Q: What surface of the target does the binder cover?

A: The target is a bacterial PIN domain-containing protein, and the 63-residue minibinder lies across an exposed helix and the loops nearby. All structures and outcomes here are computed predictions, with no binding measurements behind them.

Q: The target sequence is: MDIVSDASAFLAVALNEADREWVIEKTSGCGIISPEVLPYEIGNALIAVKRKGRLTDREVLWAFDVAQSIAVRLVSVKIHDALRIATRFNIYAYDAYYVECCLENRLPLMSLDERMCEVARKLGIKVVG

The starting binder is: QALLFPNMTRAEAEELFRQIEEIVDSGSPRADELFRELFARAGVPPPQAEAGLEYARSLAAAR

Trial 1 makes Y55→W in the binder's third helix. What happens?

A: Y55 rests against target L61, W62 and D65, with a backbone hydrogen bond to D65. The modelled interaction gets weaker, so the start remains the incumbent, the best design so far. The variant cannot be placed reliably; perhaps the larger ring does not fit.

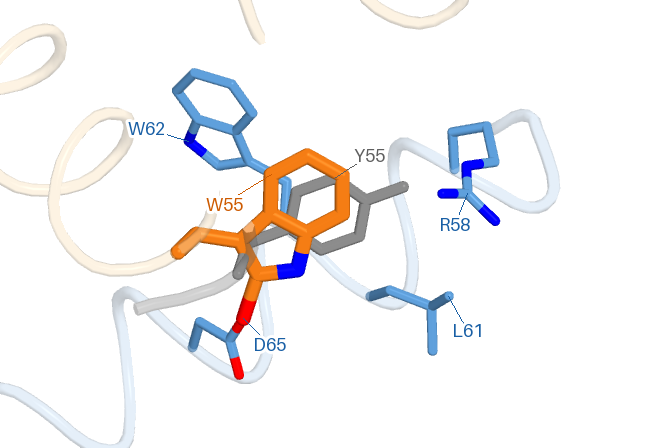
Y55→W, with the old side chain gray, the new one orange, and target R58, L61, W62 and D65 blue. Here and below, any dashes link polar atoms that lie close in one sampled model; the discussion ignores those that don't recur across predictions.

Q: Trial 2 is F17→L, in the first helix. What does the phenylalanine touch?

A: It lies against target R58, E59 and W62. The predicted effect is negative, and the binder's position becomes uncertain. Leucine is still hydrophobic, but probably cannot cover this patch as a broad aromatic ring does.

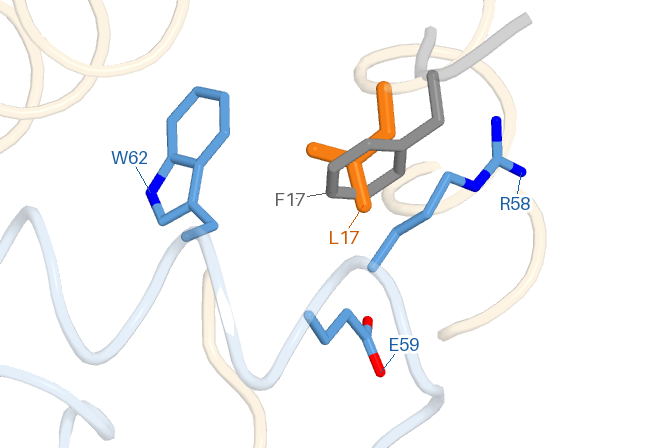
F17→L beside target R58, E59 and W62.

Q: And I20→Q, further along that helix, in trial 3?

A: I20 only grazes target W62. The modelled interface deteriorates, leaving no dependable arrangement of the chains. So slight a contact explains little, though a polar side chain might disturb the binder's own packing.

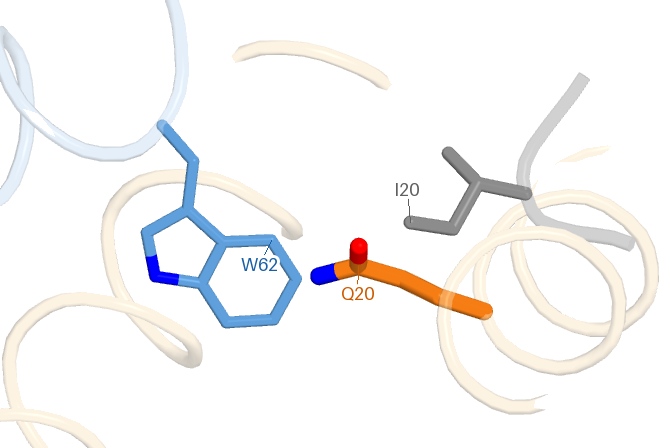
I20→Q next to target W62.

Q: Trial 4 puts L4→Q in the binder's opening loop. How does it fare?

A: L4 nestles among target L15, L55, E59, W62 and A63, and makes a backbone hydrogen bond to N16. Glutamine weakens the modelled interaction, and no trustworthy placement emerges. An amide is likely a poor match for this largely nonpolar hollow.

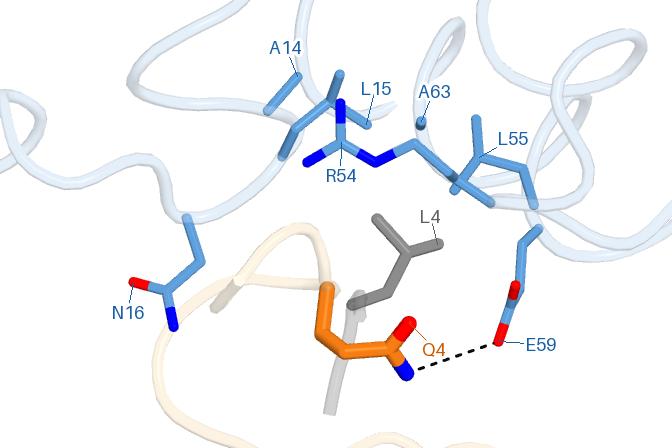
L4→Q among target A14, L15, N16, R54, L55, E59 and A63.

Q: What about reversing a charge in the first helix, with R10→E in trial 5?

A: R10 just brushes target G53 and T56. The mutation has a negative predicted effect, so the start is still the incumbent. The new contacts are unresolved, but repulsion from nearby target E59 is one possible cause.

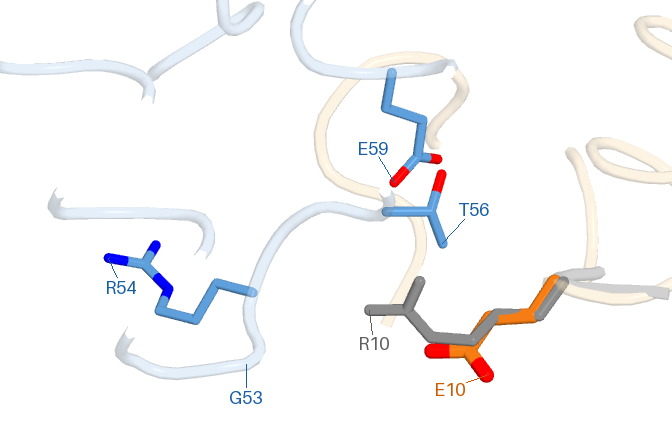
R10→E near target G53, R54, T56 and E59.

Q: Trial 6 removes a methyl group from the third helix, with A51→G. What follows?

A: A51 sits against target V66. The modelled interaction gets much stronger, and this variant becomes the incumbent. G51 only skims target D65, V66 and S69, but contacts appear elsewhere: binder I20 meets target W62, binder P47 meets target I24, and binder Q48 hydrogen-bonds to the backbone of target V13. Glycine usually costs a helix some stability, but here it plausibly lets the surrounding surfaces settle closer.

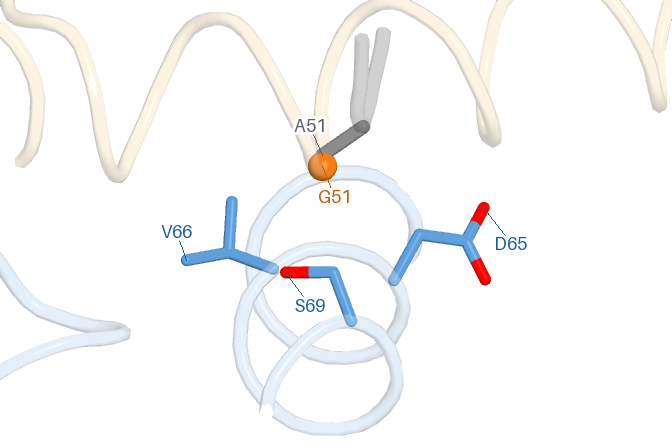
A51→G facing target D65, V66 and S69.

Q: Trial 7 returns to the opening loop with P6→T. What is predicted?

A: P6 has only a glancing contact with target N16. The modelled interface deteriorates sharply. T6 finds no lasting partner, while binder P47 leaves target I24, and binder Q48 loses its hydrogen bond to target W62 and its contact with V66. Proline restricts the backbone, so it may hold the loop in a shape that helps seat the whole binder.

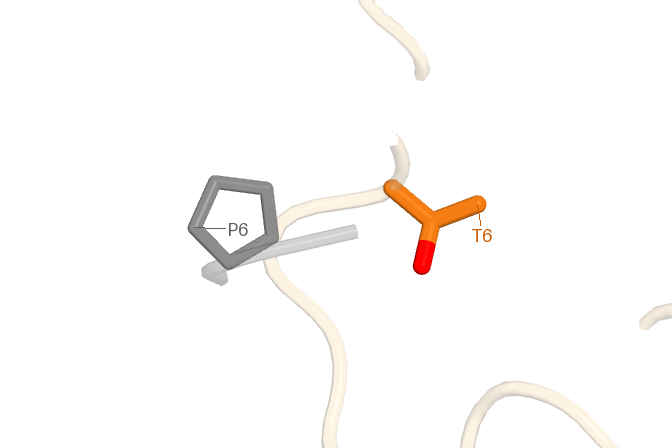
P6→T, with the old binder laid onto the new pose and no target residue near enough to draw.

Q: Trial 8 combines F5→A and E14→K. What do those positions do?

A: F5, in the loop, leans on target W62, and E14, in the first helix, forms a salt bridge with target R58. The predicted effect is strongly negative, with no reliable geometry for the complex. Removing an aromatic ring and setting lysine opposite arginine could each hurt, but their shares cannot be separated.

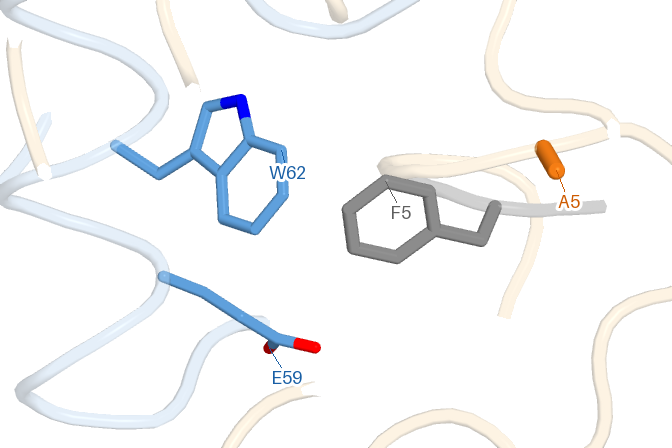
F5→A beside target E59 and W62.

Q: How does I20→V do in trial 9?

A: In the incumbent, I20 presses on target W62. The modelled interaction is essentially unchanged, and isoleucine stays. V20 hardly reaches W62, and other contacts shuffle: binder L16 picks up that tryptophan, for example, while binder Q48 loses its hydrogen bond to it. Given the earlier glutamine result, hydrophobic character may matter more here than exact size.

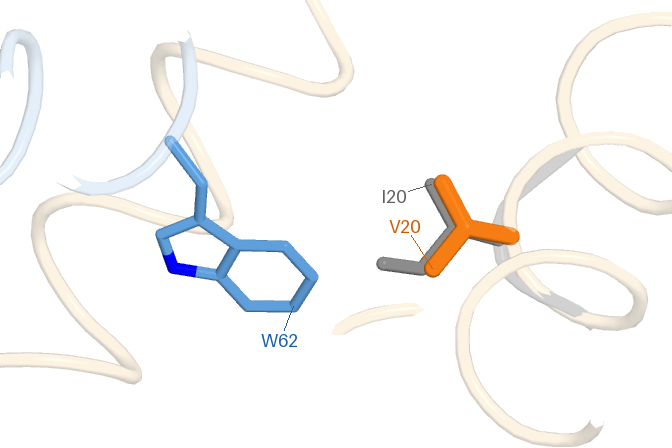
I20→V next to target W62.

Q: Trial 10 is Q48→V, in the third helix. What is the glutamine doing?

A: It hydrogen-bonds to target W62 and the backbone of V13 and A14, and touches N16 and V66. The modelled interface improves, so V48 joins G51 in the incumbent. Valine lies against target W62 and makes a backbone hydrogen bond to it. Binder L16 also reaches W62, and binder P6 reaches target E17, although binder L4 loses target L15 and N16, and binder Y55 its packing against D65. Nonpolar cover around the tryptophan seems worth more than the lost hydrogen bonds, which must compete with water.

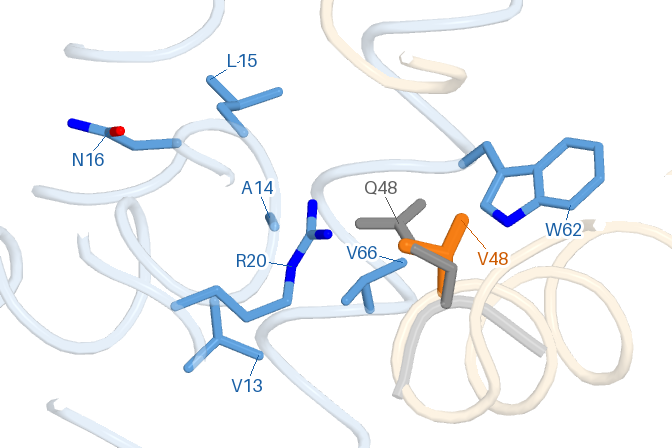
Q48→V among target V13, A14, N16, W62 and V66.

Q: And G51→D in trial 11?

A: G51 sits just within reach of target W62, D65 and V66. With aspartate, the modelled interaction gets much weaker. D51 forms a salt bridge with target R20 and touches W62 and V66, yet binder L4 loses target A63 and binder L16 loses W62. Since glycine also beats alanine, a side chain here probably wedges the binder out of position, at a cost the salt bridge does not repay.

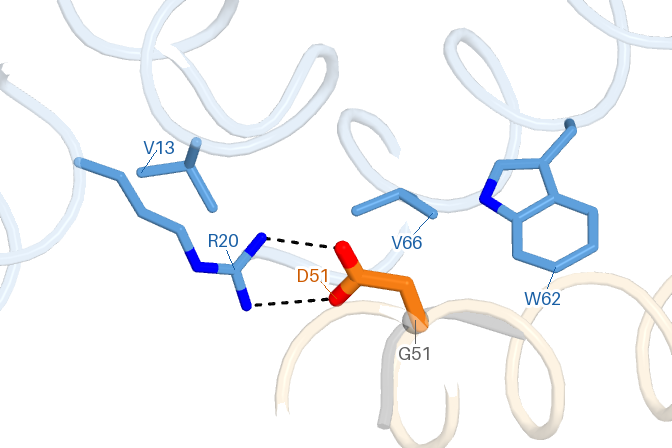
G51→D near target V13, R20, W62 and V66, with the old binder laid onto the new pose.

Q: Trial 12 makes A2→R, near the binder's N-terminus. What comes of it?

A: A2 has no consistent contact with the target. The predicted effect is negative, and the incumbent stands. R2 merely brushes target R54; the like charges may be unfavorable, but the contact is thin evidence.

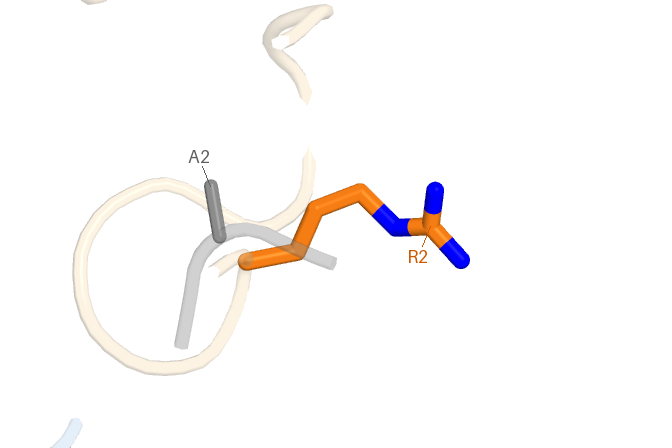
A2→R, with no target residue close enough to show.

Q: Trial 13 applies L4→Q to the present incumbent. What happens in this setting?

A: Here L4 touches target E59, W62 and A63. The modelled interface deteriorates badly. Q4 only grazes target L15 and R54, while binder F5 gains contacts with target A14, L15 and E59. The loop appears to rearrange, which again suggests that the hollow needs a nonpolar occupant.

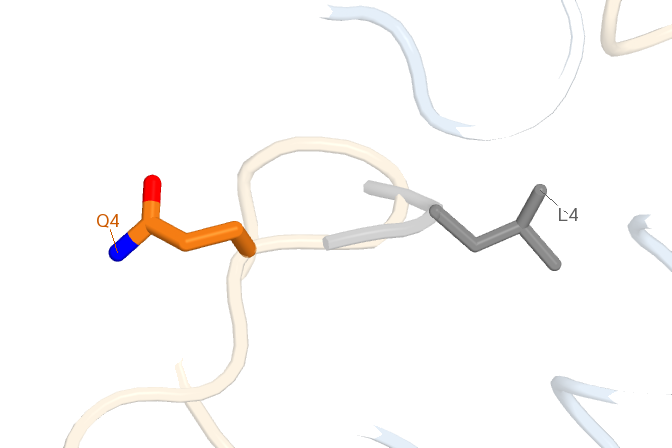
L4→Q, with the old binder laid onto the new pose and no target residue within drawing range.

Q: Trial 14 pairs P47→L with E54→I, both in the third helix. What is the result?

A: P47 lightly touches target V13, R20, I24, V66 and S69, and E54 lies against target D65. The predicted effect is neutral, so the pair is not kept. L47 settles on target I24, and I54 on D65 and S69. The mutations may each do little, or they may cancel.

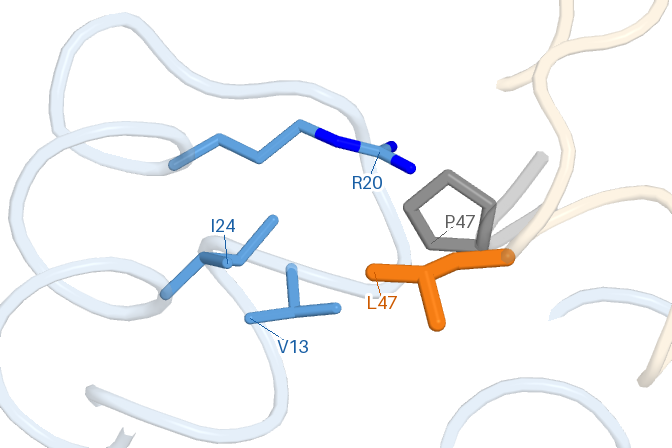
P47→L near target V13, R20 and I24.

Q: What about A2→R together with E54→I, in trial 15?

A: As before, A2 has no regular partner and E54 rests on target D65. The modelled interaction gets stronger, and both mutations enter the incumbent. R2 now forms a salt bridge with target E59, and I54 covers target D65 and S69. Binder L3 gains a hydrogen bond between its backbone and that of target R54, and binder F5 reaches E59.

Because A2→R alone is unfavorable, E54→I evidently helps in its presence, perhaps by removing a negative charge beside target D65. No variant shows whether E54→I would help alone.

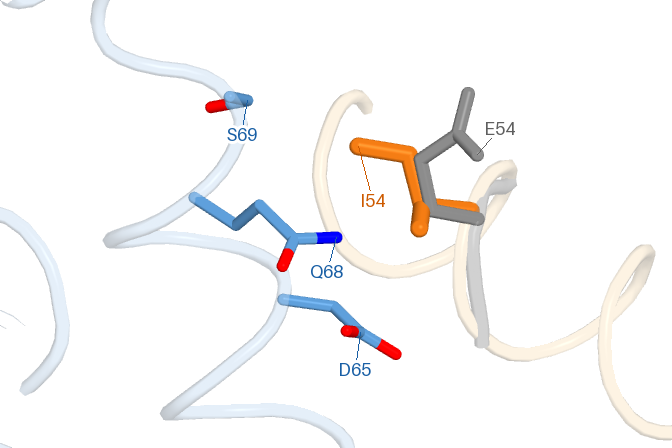
E54→I beside target D65, Q68 and S69.

Q: Trial 16 is V48→S. How does it compare?

A: V48 has its packing and backbone hydrogen bond with target W62. The predicted effect is large and negative, so valine stays. S48 trades both contacts for a hydrogen bond to target N16. As with glutamine, polar bonding seems a poor substitute for nonpolar contact with the tryptophan.

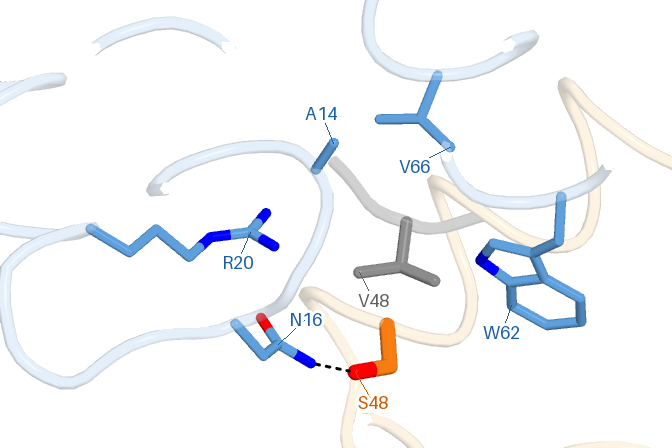
V48→S among target A14, N16, R20, W62 and V66.

Q: Which design is best overall?

A: The incumbent from trial 15, carrying A2→R, Q48→V, A51→G and E54→I. Its modelled interaction is much stronger than that of the start, and its interface is predicted with confidence.

Its sequence is: QRLLFPNMTRAEAEELFRQIEEIVDSGSPRADELFRELFARAGVPPPVAEGGLIYARSLAAAR

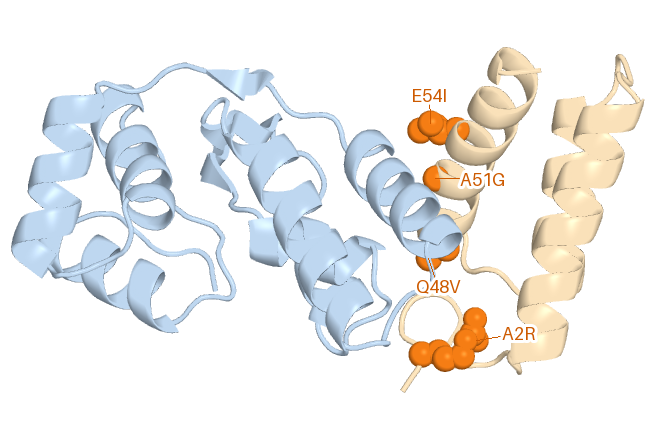
The whole final complex, with the target pale blue, the binder pale orange, and side chains that differ from the start as orange spheres.

Q: So what does this target want from a binder?

A: The predictions favor a hydrophobic collar around target W62, built from binder L4, F5, L16, F17, I20, F39, V48 and Y55. They prefer leucine to glutamine at binder position 4, phenylalanine to leucine at 17, tyrosine to tryptophan at 55, and valine to either polar option at 48. Position 20 accepts isoleucine or valine. Glycine at 51 and proline at 6 are favored despite little direct contact, probably for close approach and loop shape.

Around that core, the best model pairs binder E14 and E21 with target R58, and binder R2 with target E59, though that arginine is favored only alongside binder I54. The predictions argue against polar replacements at binder positions 4, 20 and 48, a side chain at 51, a charge reversal at 10, and losing F5 and E14 together.